Substitutions in a minibinder against a Bacillota ACT domain-containing protein

The target was an ACT domain-containing protein from Bacillota, and the sequence used may represent one domain of it. Every effect on binding described here, like every structure, came from computation, not from an experiment.

Target sequence: MSVRQISIFVENQVGLLSEVTSLMSDNGVNLRALSIADTNDFGILRIIVEDVDAAAEILRQNGYIYTITEVLAVTMKDESGGLAEILKVLADANISLEYAYAFLLNKPGVACLIIRVDDNDVAEATLAAAGIKIASQDELF

Starting binder, 83 residues: SNDNLPDSELTPAERRKRRKIKRLFKQAMATLKKLRKEKDEKEKRRLKRRARKLLAEVEAVAGKKNKKIMQYIKFHLEFIEQN

The target's site lay mostly on strands bearing Ser7, Phe9, Phe42, Ile44, Ile65 and Thr67. Around them were a loop running from Thr39 to Asp41 and the charged Glu11, Arg46, Glu98 and Arg116. The binder faced this surface with helices 1 and 3 and its N-terminal loop. Each design was made from, and compared with, the best so far, called the reference. Substitutions always refer to the binder.

The first design was R18W/H76N. Arg18 in helix 1 had grazed the target's Asn40 and Asp41, and His76 in helix 3 had rested on its Phe9. The design was much less likely to bind, by the model. No reliable binding arrangement emerged, so neither the bulky tryptophan nor the small, polar asparagine could be singled out.

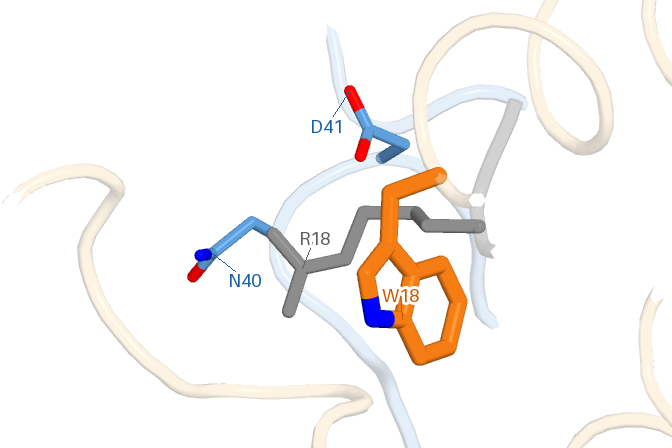
R18W beside target Asn40 and Asp41, with the old side chain gray, the new one orange and target residues blue. Here and below, any dashes link polar atoms that lie close in one sampled model; only those that persist from model to model count as bonds in the text.

N4H changed a loop residue that had only brushed the target's Asp38, Thr39 and Asn40. Predicted binding was essentially unchanged. Histidine kept a faint contact with Asn40, suggesting that this side chain contributed little.

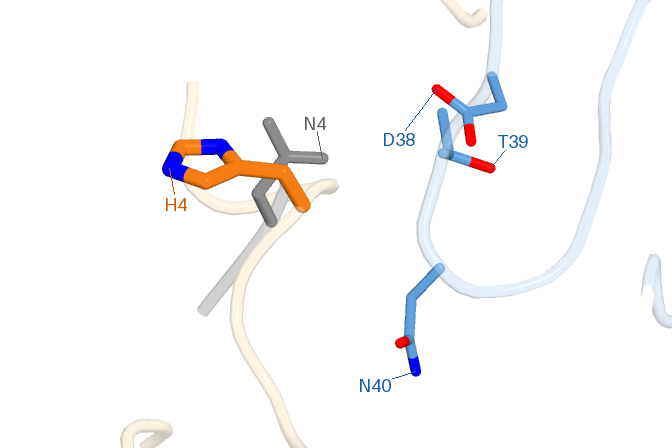
N4H with target Asp38, Thr39 and Asn40.

In F25P/E78M, Phe25 of helix 1 had lain against the target's Phe42, and Glu78 of helix 3 had formed a salt bridge with its Arg116. Predicted binding was greatly reduced, and the model could not place the binder with confidence. Proline lacks the backbone NH a helix needs and may have disrupted helix 1, though methionine also removed a charge.

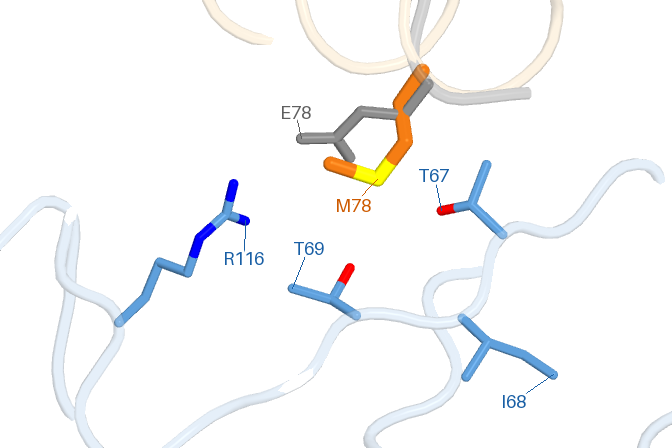
E78M with target Thr67, Ile68, Thr69 and Arg116.

L5S replaced a loop leucine whose backbone had hydrogen-bonded to the target's Asn40. The design was about as likely to bind, by the model. Serine kept the bond, which needed no particular side chain. The starting binder remained the reference.

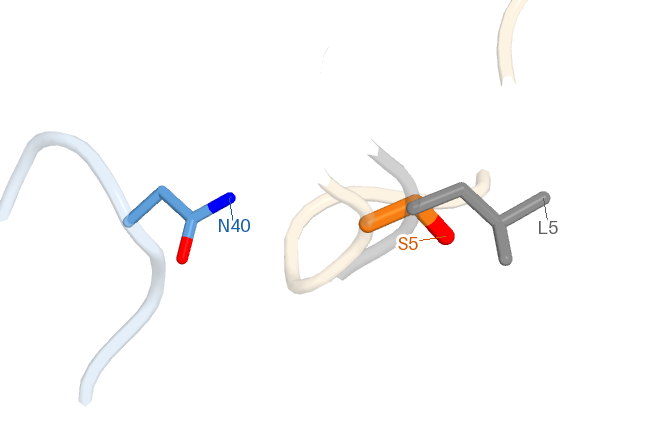
L5S with target Asn40.

R36Q/H76L altered both contacting helices. Arg36 had touched the target's Gly63 and hydrogen-bonded to the backbone of Tyr64, while His76 had sat on Phe9. This was a better predicted binder and became the reference. Gln36 preserved the backbone bond and met the target's Arg60, and Leu76 stayed on Phe9. Leucine may have suited the nonpolar ring better, and glutamine may have eased repulsion from Arg60, but their effects were not separated.

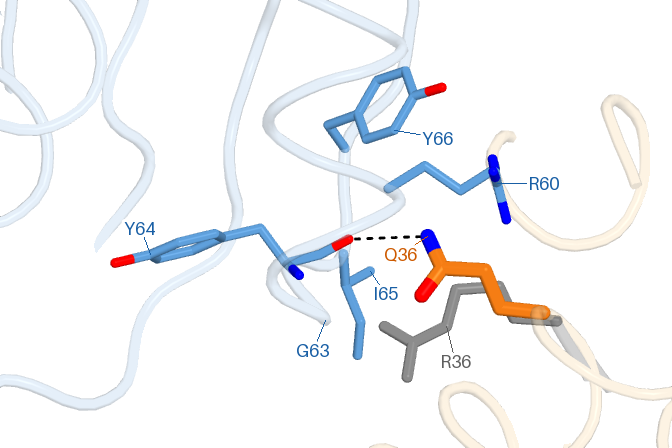
R36Q with target Arg60, Gly63, Tyr64 and Ile65.

Next came D3N/F75Y. Asp3 in the loop had touched the target's Thr39 and made a backbone-to-backbone bond with Asn40. Phe75 in helix 3 had nestled among the target's Ser7, Ile8, Phe9, Ile44, Tyr66 and Thr67. Predicted binding was reduced. Asn3 retained the loop contacts, but Tyr75 hydrogen-bonded to the target's Arg46 and kept only Ile44 of its former neighbours. The hydroxyl probably drew the ring out of a largely nonpolar seat.

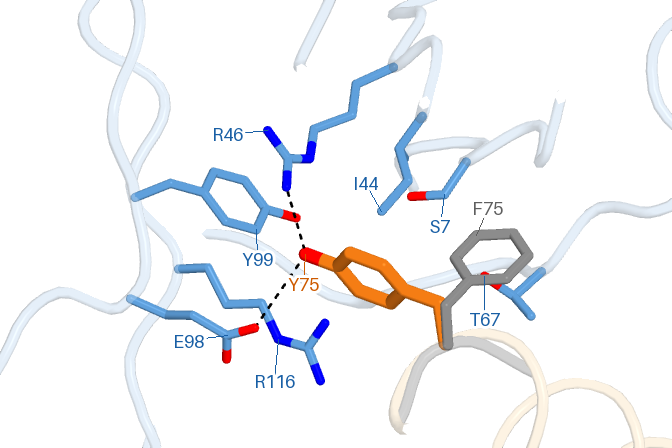
F75Y with target Ser7, Ile44, Arg46 and Thr67.

E78D shortened the helix 3 acid that had paired with the target's Arg116. The model rated binding about equally likely. Asp78 only skimmed the target's Thr67, and the salt bridge from binder Lys74 to target Glu98 also disappeared. These charge pairs apparently added little, perhaps because water competes for such groups.

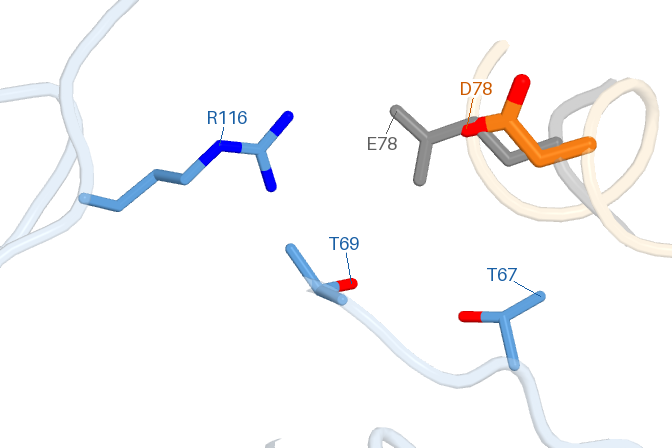
E78D with target Thr67, Thr69 and Arg116.

M29T/Q36E changed two residues in helix 1. Met29 had spanned the target's Phe9, Phe42 and Ile65, and Gln36 had contacted Arg60 and the Tyr64 backbone. The result was a poorer predicted binder. Thr29 gained a hydrogen bond to the target's Glu11 but lost Phe42, while Glu36 lost the backbone bond and scarcely reached Arg60. Glutamate cannot donate a hydrogen bond as glutamine does, and short, branched threonine is less suited to helices, so either could have been responsible.

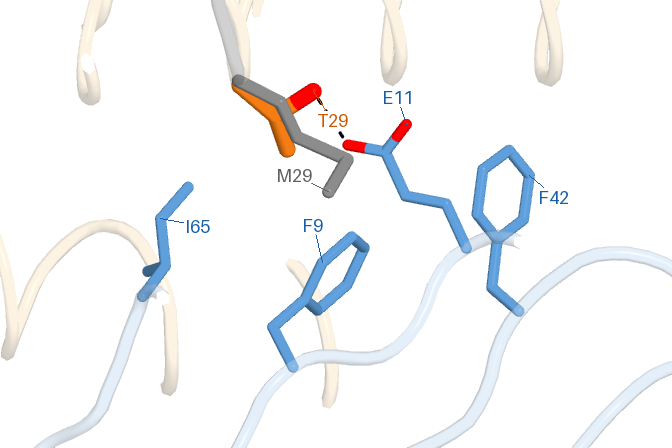
M29T with target Phe9, Glu11, Phe42 and Ile65.

In K26Y/Y72E, Lys26 of helix 1 had formed a salt bridge with the target's Glu11. Tyr72 of helix 3 had covered the target's Phe9, Thr39, Phe42, Gly43 and Ile44, bonding to the backbones of Thr39 and Phe42. Predicted binding hardly changed. Tyr26 hydrogen-bonded to Glu11 and leaned on Phe42, while Glu72 kept Phe9 and Thr39, with a hydrogen bond to the latter. A gain at one position may have offset a loss at the other.

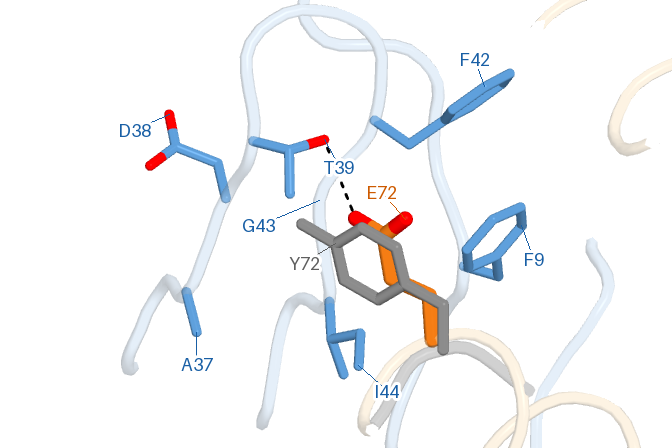
Y72E with target Phe9, Thr39, Phe42, Gly43 and Ile44.

Y72S changed the same broadly contacting tyrosine on its own. The design was less likely to bind, by the model. Serine reached only the target's Phe9 and was probably too short to cover the patch beside the Thr39 loop. R36Q/H76L remained the reference.

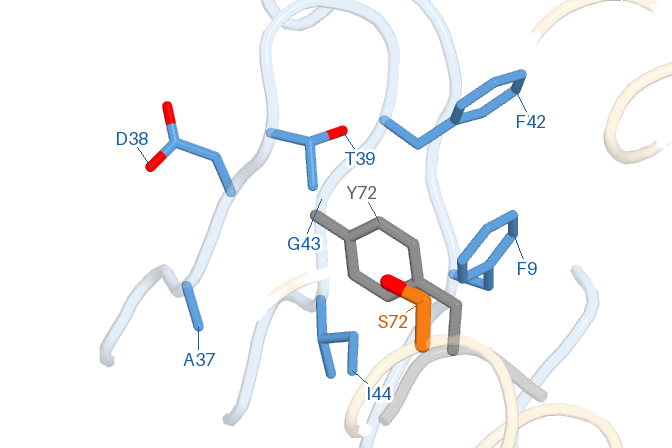
Y72S with target Phe9, Thr39, Phe42, Gly43 and Ile44.

F75L returned to the phenylalanine seated between the target's Ser7, Phe9, Ile44 and Thr67. Predicted binding was improved, and the substitution was carried forward. Leucine kept those neighbours while giving up Ile8 and Tyr66, and binder Phe25 now met target Phe9. A smaller nonpolar side chain may have let the helices settle more comfortably, so fit seemed to matter more than breadth of contact.

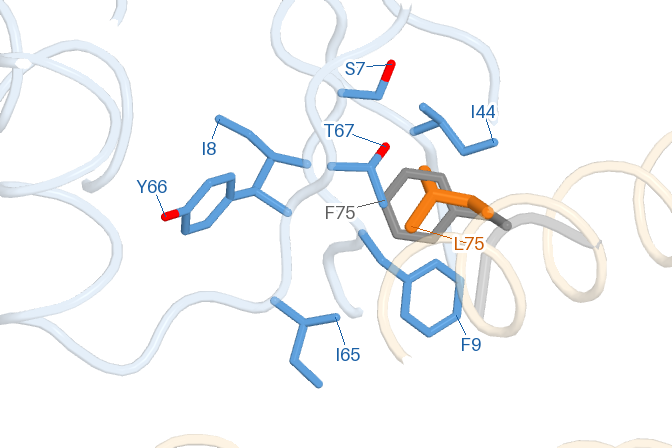
F75L with target Ser7, Phe9, Ile44 and Thr67.

K68I/Y72M changed residues one turn apart in helix 3. Lys68 had touched the target's Thr39 and bonded to the Asp38 backbone, and Tyr72 had covered its patch with hydrogen bonds to Thr39 and Phe42. The design was more likely to bind, by the model, and became the reference. Ile68 lay against the target's Ala37 and Thr39, while Met72 covered the same residues as tyrosine without hydrogen bonds. Binder Gln71 gained contacts with target Arg46 and Glu98. Nonpolar coverage appeared sufficient here, although the credit belonged to the pair.

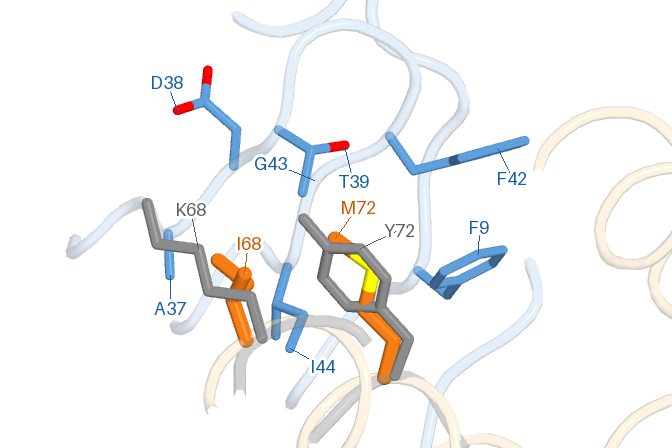
K68I/Y72M with target Phe9, Ala37, Thr39, Phe42 and Ile44.

R18F/L32Y altered helix 1, where Arg18 had rested on the target's Asn40 and Leu32 on its Ile65. This was a far poorer predicted binder. Tyr32 still met Ile65, but Phe18 made no lasting contact, and binder Asp3 and Asn4 lost their hold on the target's Asp38 to Asn40. Arg18 may have helped position the binder's loop. That would fit the R18W/H76N result too, though position 18 was never changed alone.

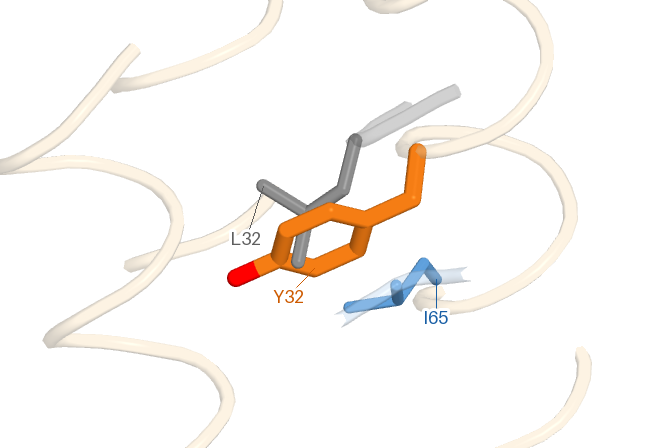
L32Y with target Ile65.

D40S changed a binder loop residue that had no persistent contact with the target. Predicted binding stayed about level. Serine likewise stayed clear of the target, and binder Lys33 traded target Ile65 for a bond to the Gly63 backbone at no evident cost.

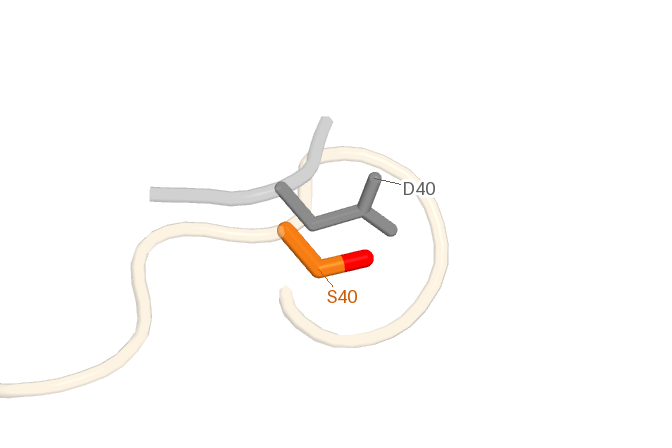
D40S, with no target residue near enough to show.

D3N/M29K revisited Asp3, beside the target's Thr39 and Asn40, and Met29, on its Phe9, Phe42 and Ile65. The design was a comparable predicted binder and was not kept. Asn3 again preserved the loop contacts, which pointed to F75Y as the likelier liability in D3N/F75Y. Lys29 lost Phe42 but kept Phe9 and Ile65 and paired with Glu11. Its long carbon chain probably stood in for methionine.

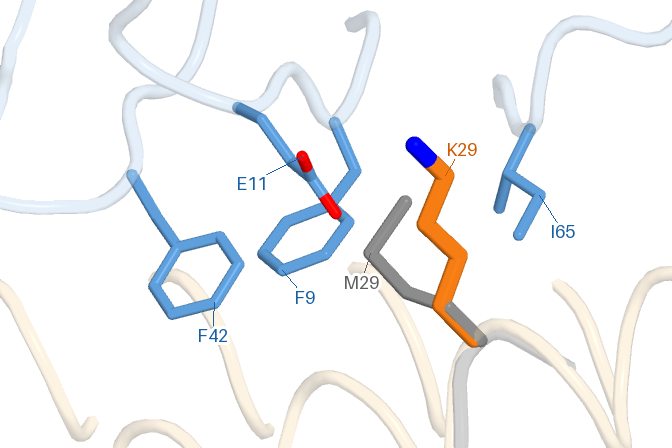
M29K with target Phe9, Glu11, Phe42 and Ile65.

In K22M/Q71Y, Lys22 of helix 1 had touched the target's Phe42 and formed a salt bridge with Asp41. Gln71 of helix 3 had hydrogen-bonded to the target's Arg46 and Glu98 backbone. Predicted binding was sharply reduced. Met22 kept only Phe42, while Tyr71 retained the Arg46 bond and exchanged Glu98 for Ile44 and Tyr99. Binder Leu75 lost target Phe9, and binder Gln82 lost target Thr67. The ring may have displaced helix 3, the missing salt bridge may have mattered, or both.

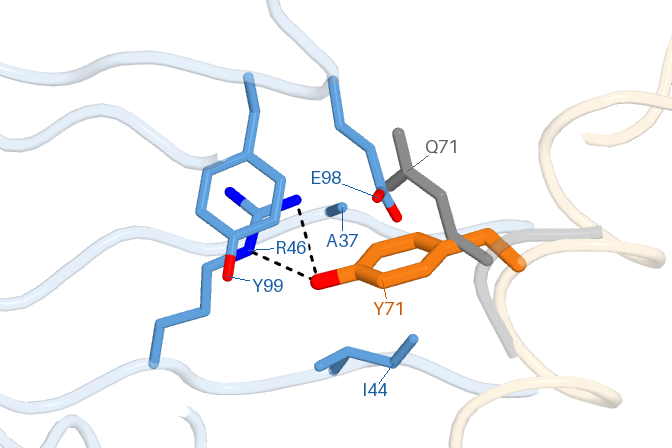
Q71Y with target Ile44, Arg46, Glu98 and Tyr99.

The best design overall carried R36Q/K68I/Y72M/F75L/H76L. It was a far better predicted binder than the start, with a confidently modelled interface.

Best binder sequence: SNDNLPDSELTPAERRKRRKIKRLFKQAMATLKKLQKEKDEKEKRRLKRRARKLLAEVEAVAGKKNKIIMQMIKLLLEFIEQN

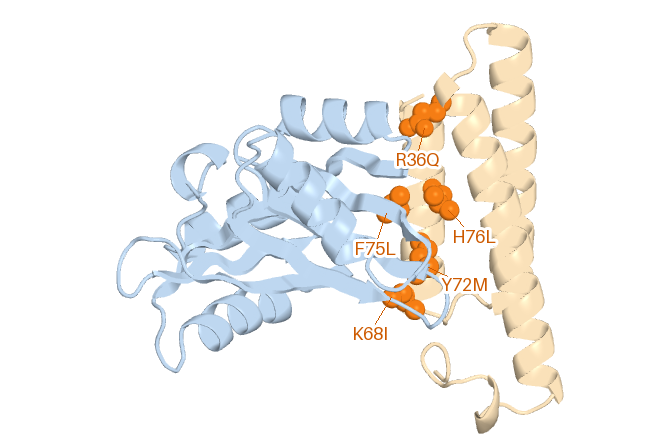
The whole final complex, with the target pale blue, the binder pale orange and side chains differing from the start as orange spheres.

The predictions favored nonpolar side chains of fitting size over the target's Phe9, Phe42, Ile44 and Ile65. On helix 3, that meant leucine at 75, where the evidence was clearest, supported by Leu76 on Phe9, a long residue such as Met72, and Ile68 against Ala37 and Thr39. On helix 1, the best design kept Phe25 and Leu32, with a long chain at 29. Around this core it had polar partners for the target's rim: Arg18 and Lys22 at Asn40 and Asp41, a hydrogen bond donor at 36 for the Tyr64 backbone, and Gln71 at Arg46 and Glu98. Binder positions 3, 4, 5, 40 and 78 tolerated the conservative or loop substitutions tried.

The predictions argued against a very short residue at 72 and probably against tyrosine at 75. On the evidence of paired substitutions only, they also discouraged proline in helix 1, aromatic residues at 18, 32 or 71, asparagine at 76, threonine at 29, glutamate at 36 and loss of the charge at 22.